Engineer: The binder covers a mostly helical surface of a bacterial CoA-binding domain-containing protein, where hydrophobic side chains lie beside positively charged ones.

The target is: MPTYGNSGGGWKNPSPDEIKNFLKSIRTIAVVGLSSNPARASHNIGVYLKKKGYKVVPVNPNETEVLGEKSYPDLKSIPDKIDLVDVFRKGDAAPGITEEAIAIGVKGIWLQETVVSPEAFKRGEEAGLFMVMDRCIFKEHARLLG

The starting binder is: NYEELIEGIAELTRIYLGGKDPEFEKALSAVVSELRKNPNMTFDELMKLMEKEFKMGMAFLRRDYKEVWDEYSQ

Predicted starting complex, target first:
Amino acid sequence: MPTYGNSGGGWKNPSPDEIKNFLKSIRTIAVVGLSSNPARASHNIGVYLKKKGYKVVPVNPNETEVLGEKSYPDLKSIPDKIDLVDVFRKGDAAPGITEEAIAIGVKGIWLQETVVSPEAFKRGEEAGLFMVMDRCIFKEHARLLG
Amino acid sequence: NYEELIEGIAELTRIYLGGKDPEFEKALSAVVSELRKNPNMTFDELMKLMEKEFKMGMAFLRRDYKEVWDEYSQ
Repeated sequence: MPTYGNSGGGWKNPSPDEIKNFLKSIRTIAVVGLSSNPARASHNIGVYLKKKGYKVVPVNPNETEVLGEKSYPDLKSIPDKIDLVDVFRKGDAAPGITEEAIAIGVKGIWLQETVVSPEAFKRGEEAGLFMVMDRCIFKEHARLLG
Repeated sequence: NYEELIEGIAELTRIYLGGKDPEFEKALSAVVSELRKNPNMTFDELMKLMEKEFKMGMAFLRRDYKEVWDEYSQ
């Protein structure tokens, strides 16, 4: 059955129900750009995700440990299976991160607020991934799952 | 509409930061109390108070709080 949502605007985020169901279906989230600095969004969102029961895997070459978890320099170095990659990087870094995420077999990629790359979004969709762009995972989880 | 502002701030805070944690209720009560005591509080002062009471960086929520602030402040 054709969907009109894909023909007119380029890219489109999943519906609230689709996002809710996806977030309920996953366990392990790699957070690219997770910072040990409590003033940073990535830090506070990492704390939230851990509190909500997700396994949080920091990916930040400038850190050895964040929130009591070993930090990895890149996605390829993570020994664990990753369900979702959550990205706190500039949009121009998103395509490369997307290729790395595809290569390690994730279920989805989440590009945080202000992280915009239609190229990365399209690439992830073509690879069959659940894609979210320019949204805060904290705000969506809080609104949808509480 | 100053009471509507206070109620809007409290509601948004419960959505984003709420829980059954006693520390949450204490922090929210402190913010609401200060808003009531200082009706000339600026938005920037509110955000600094929020960061102090909730002990977290709030910049990523600033736009959401600004929308509530602008809707109800005089």

What holds them together?

Analyst: Binder residues Y16, L17, F60 and L61 gather around the target's F138, while the binder's D64 pairs with target K139 and R143. Every structure and outcome here is computed, not measured. Each variant is compared with the baseline, the best design so far.

Engineer: Take F60N with D64P, in the binder's fourth helix. Beside those D64 salt bridges, F60 packs against target A41, I45, C136 and F138.

Analyst: Predicted binding is sharply reduced, and no reliable pose emerges. Lost aromatic packing, lost charge and a helix-breaking proline could all contribute.

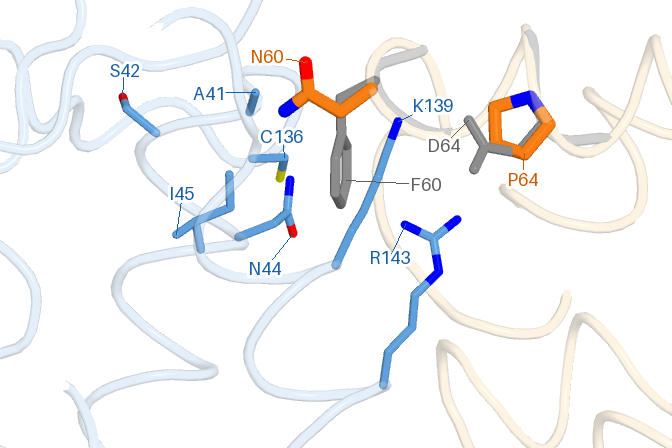
F60N and D64P overlaid on the baseline pose near I45, C136, K139 and R143, with old side chains gray, new ones orange and target residues blue. These views use one predicted model apiece and draw its polar contacts as dashes; the text counts only contacts that most of the models share.

Engineer: What about L61Y and R63H? L61 rests on target F138 and K139, while R63 grazes E113.

Analyst: That variant is predicted to bind far worse, and its placement is uncertain. Tyrosine may crowd the leucine's space, though neither swap is isolated.

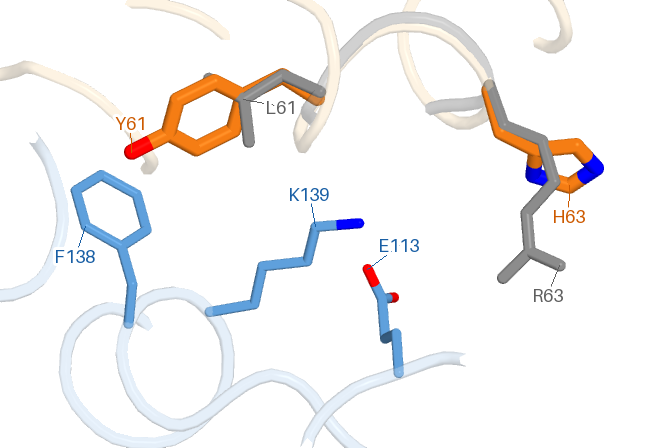
L61Y and R63H on the baseline pose, near target E113, F138 and K139.

Engineer: And L61E with G57I? G57, in a binder loop, hydrogen-bonds to target P38, backbone to backbone.

Analyst: It is far inferior by the score, without a dependable pose. Glutamate probably suits F138 poorly, and the loop may need glycine's flexibility.

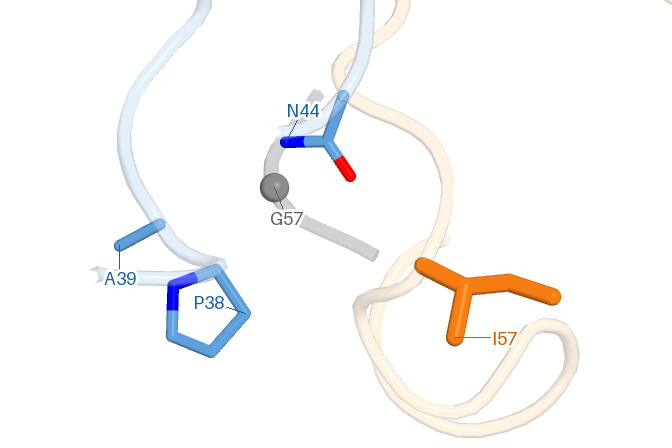
G57I on the baseline pose, near target P38, A39 and N44.

Engineer: Consider Y16F and M56F. Y16, in the first helix, lies against target F138 and K139 and hydrogen-bonds to R143. The binder's loop residue M56 touches target N44.

Analyst: Predicted binding is greatly improved, and both swaps enter the baseline. F16 packs against F138, K139 and R143, while F56 reaches F138 as well as N44. The hydrogen bonds to R143 and P38 disappear. Extra aromatic packing plausibly outweighs them, but neither swap can take sole credit.

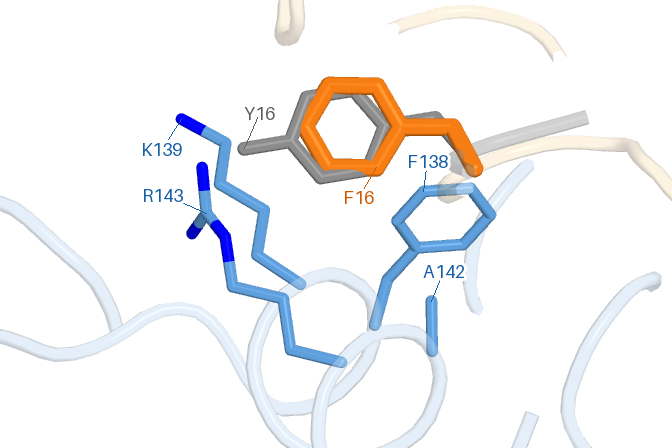
Y16F beside target F138, K139, A142 and R143.

Engineer: How about I15L with F56M, restoring the methionine? I15, in the first helix, leans on target R143.

Analyst: The variant is predicted to bind much worse. L15 only brushes target A142 and R143, and M56 keeps N44 but loses F138. Binder L61 also leaves F138, although F60 gains N44. Thinner coverage of F138 is a likely cause.

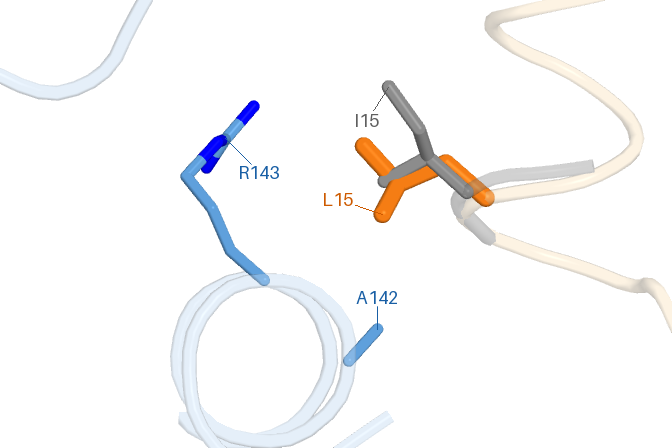
I15L beside target A142 and R143.

Engineer: What of F16I and D64S? Both original residues contact target K139 and R143, and F16 also meets F138.

Analyst: Predicted binding is heavily reduced, with no trustworthy pose. Serine cannot form salt bridges, and isoleucine may be a poor substitute for a flat ring.

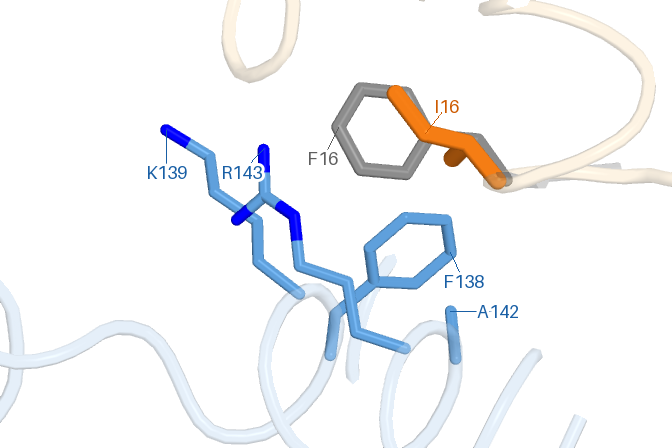
F16I on the baseline pose, near target F138, K139 and R143.

Engineer: And I15K with F56D, where I15 meets target R143 and F56 spans N44 and F138?

Analyst: By the score, it is far inferior. The pose is unresolved, but lysine may repel R143, and aspartate offers F138 little hydrophobic surface.

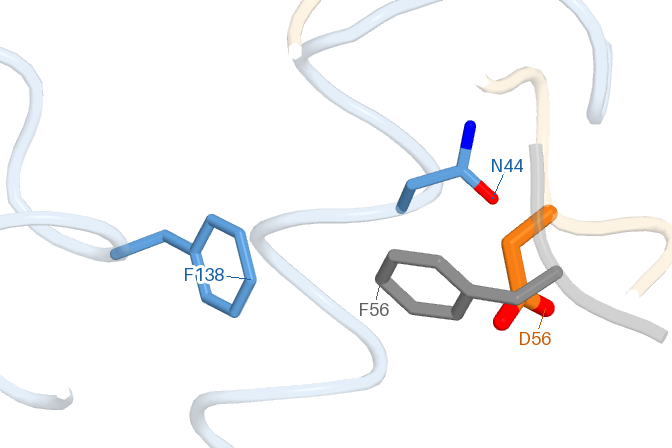
F56D beside target N44 and F138.

Engineer: Take the loop swaps L17V and G57N. L17 touches target F138, and G57 now has a backbone hydrogen bond to N44.

Analyst: Predicted binding is greatly reduced. V17 holds no stable contact, N57 only skims target P38, A39 and N44, and binder F56 loses N44. New packing of I15 and F16 on target A142 does not compensate. Valine may be too short, and replacing glycine may distort the loop.

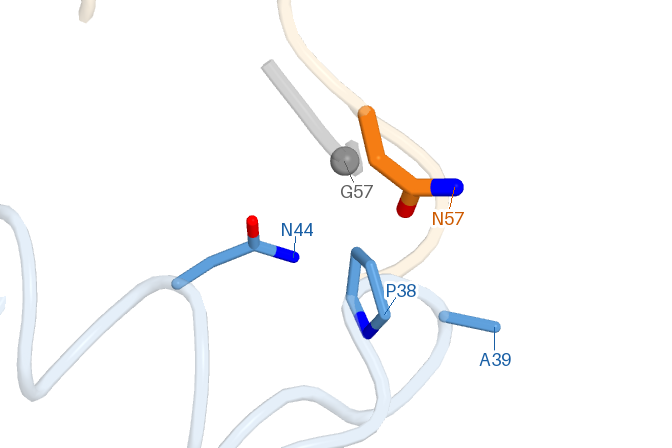
G57N beside target P38, A39 and N44.

Engineer: What if I15K accompanies L61Y, changing the contacts with target R143, F138 and K139?

Analyst: That pairing is predicted to bind far worse and cannot be placed reliably. Charge repulsion and crowding remain plausible explanations.

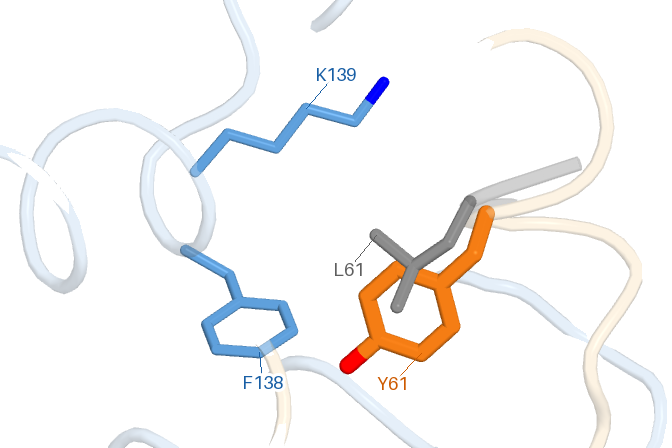
L61Y beside target F138 and K139.

Engineer: And I15F with L61F, at those same contacts?

Analyst: It is much inferior by the score, with an uncertain pose. Both residues remain hydrophobic, which suggests that shape matters at one position or both.

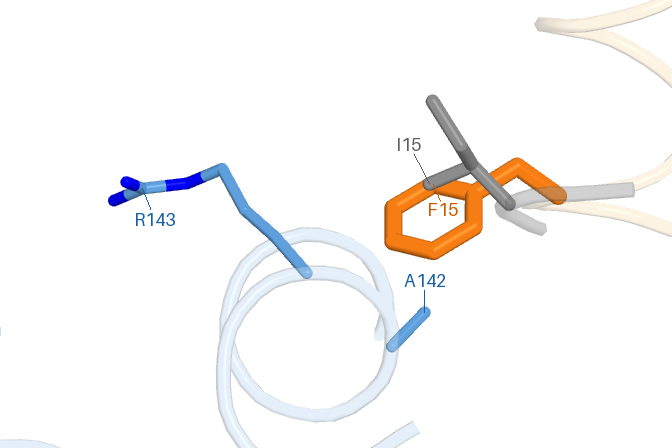
I15F beside target A142 and R143.

Engineer: How do F16Q and F56L fare? Both rings lie against target F138.

Analyst: Predicted binding is steeply reduced. No clear pose shows why, but removing both rings probably weakens the packing there.

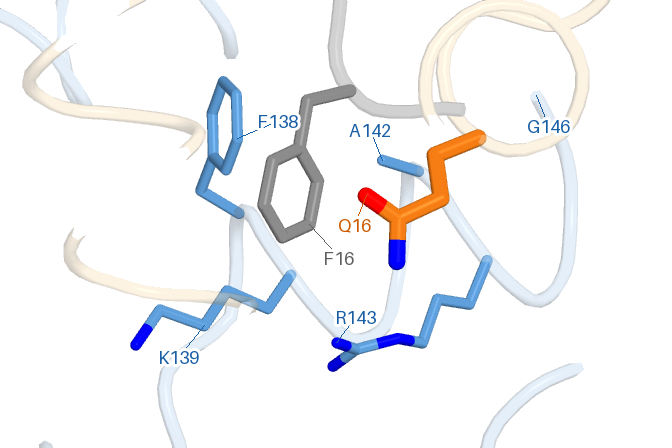
F16Q on the baseline pose, near target F138, K139 and R143.

Engineer: Consider F56M with L61D, again replacing two neighbors of target F138.

Analyst: This variant is predicted to bind much worse, and its contacts are unresolved. Aspartate would put charge against a hydrophobic ring and may also destabilize the binder's helix.

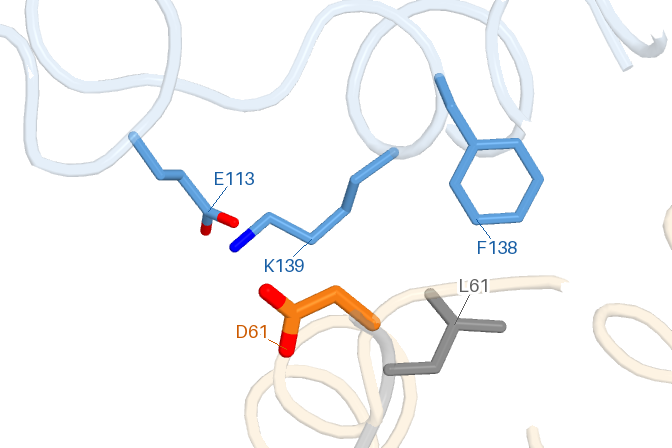
L61D beside target E113, F138 and K139.

Engineer: What about F16M and L61V? Both current residues pack against target F138 and K139.

Analyst: The result is far inferior by the score, with no settled placement. Methionine lacks the flat face and valine has less reach, so hydrophobicity alone seems insufficient.

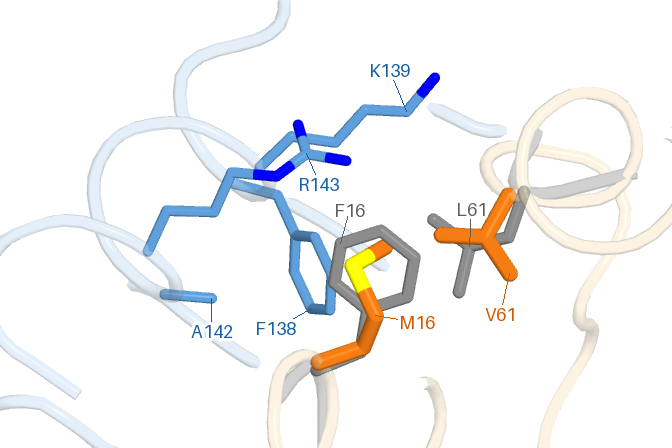
F16M and L61V on the baseline pose, near target F138, K139 and R143.

Engineer: And F16G with F60K? F16 covers target F138, K139 and R143, and F60 sits among A41, I45, C136 and F138.

Analyst: Predicted binding is severely reduced, without a credible pose. Glycine removes a packing side chain, and lysine would likely bring charge into a nonpolar patch.

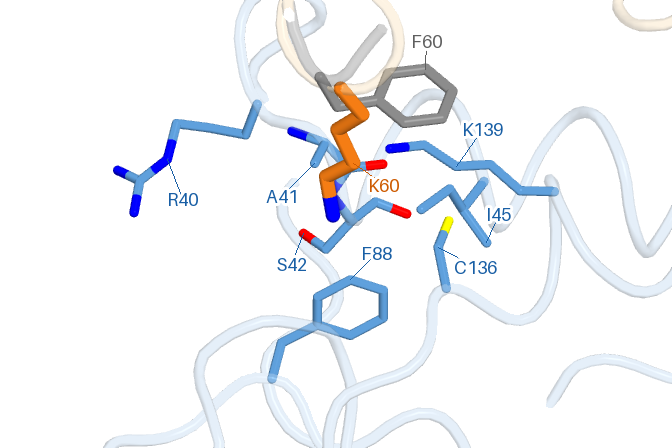
F60K on the baseline pose, near target A41, I45 and C136.

Engineer: Take L17F and F24W. L17 touches target F138, while F24, in the binder's second helix, has no consistent target contact.

Analyst: The variant is predicted to bind better, so both swaps join the baseline. F17 stays on F138, and W24 packs against target Y48, K51 and K52. Binder D21 gains a salt bridge to K51 and F56 reaches Y48, although F16 loses its packing on R143. The wider interface probably helps, but the swaps' contributions cannot be separated.

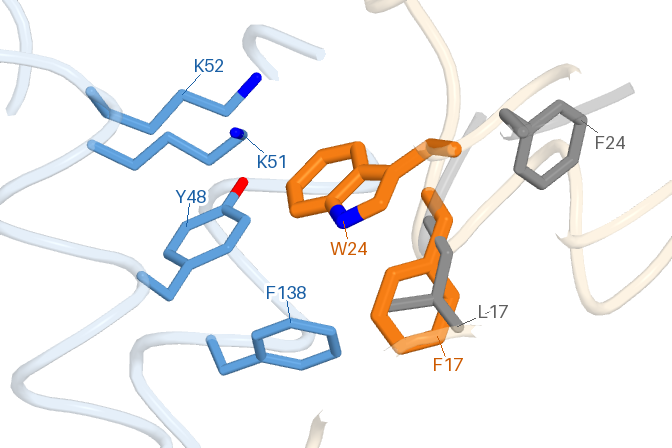
F24W and L17F beside target Y48, K51, K52 and F138.

Engineer: What of I15M with F60Y? I15 now just grazes target A142 and R143, and F60 retains its nonpolar patch.

Analyst: It is predicted to bind far worse. M15 makes the same light contacts. Y60 keeps target A41 and I45 and makes a backbone hydrogen bond to K139, but loses C136 and F138. Binder W24 also loses K52, and F56 loses Y48 and F138. The added hydroxyl may fit poorly and shift the binder, though M15 could contribute.

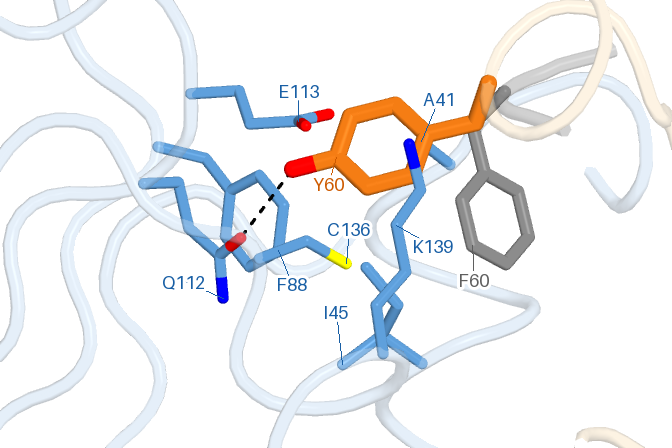
F60Y beside target A41, I45, C136 and K139.

Engineer: And F56Q with D64E? F56 touches target N44, Y48 and F138, and D64 forms a salt bridge with K139.

Analyst: Predicted binding is greatly reduced. Q56 retains only N44, and E64 keeps the salt bridge but approaches the target's negative E113. Binder G57 regains its bond to P38, and F60 adds contacts with N44 and K139. Lost aromatic packing and charge repulsion probably outweigh those gains.

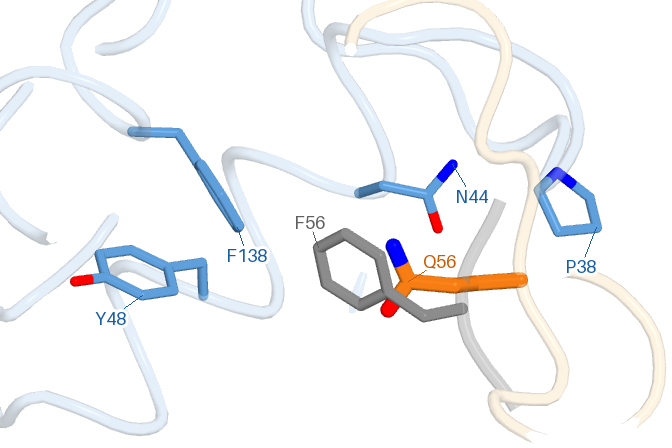
F56Q beside target P38, N44, Y48 and F138.

Engineer: Which design is best overall?

Analyst: The one carrying Y16F, L17F, F24W and M56F. It is predicted to bind far better than the start, with a confidently modelled interface.

Its sequence is: NYEELIEGIAELTRIFFGGKDPEWEKALSAVVSELRKNPNMTFDELMKLMEKEFKFGMAFLRRDYKEVWDEYSQ

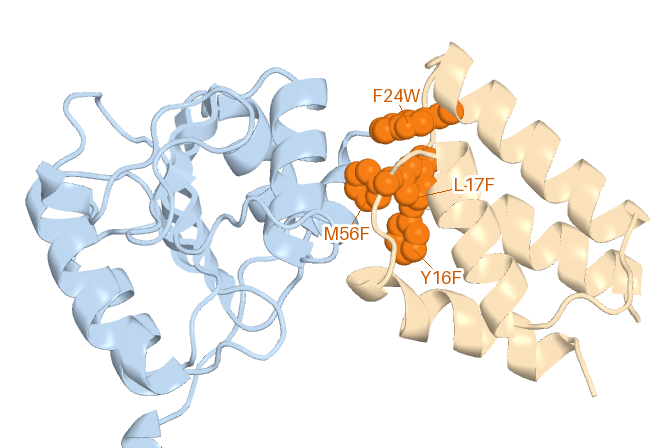
The final complex, with the target pale blue, the binder pale orange and the side chains changed from the start as orange spheres.

Engineer: What does this target want from a binder?

Analyst: The predictions favor enclosing target F138 with phenylalanines at binder positions 16, 17, 56 and 60 and leucine at 61, with F60 also covering target A41, I45 and C136. They favor tryptophan at 24, extending the interface over target Y48, K51 and K52. Around that core, binder G57 supplies a backbone hydrogen bond to target N44, and binder D21 and D64 pair with target K51 and K139, respectively.

They disfavor polar, charged or smaller replacements in the core, tyrosine at 60, rings at 61, and replacing I15, G57 or D64. Because the swaps all come in pairs, each single-position preference remains an inference.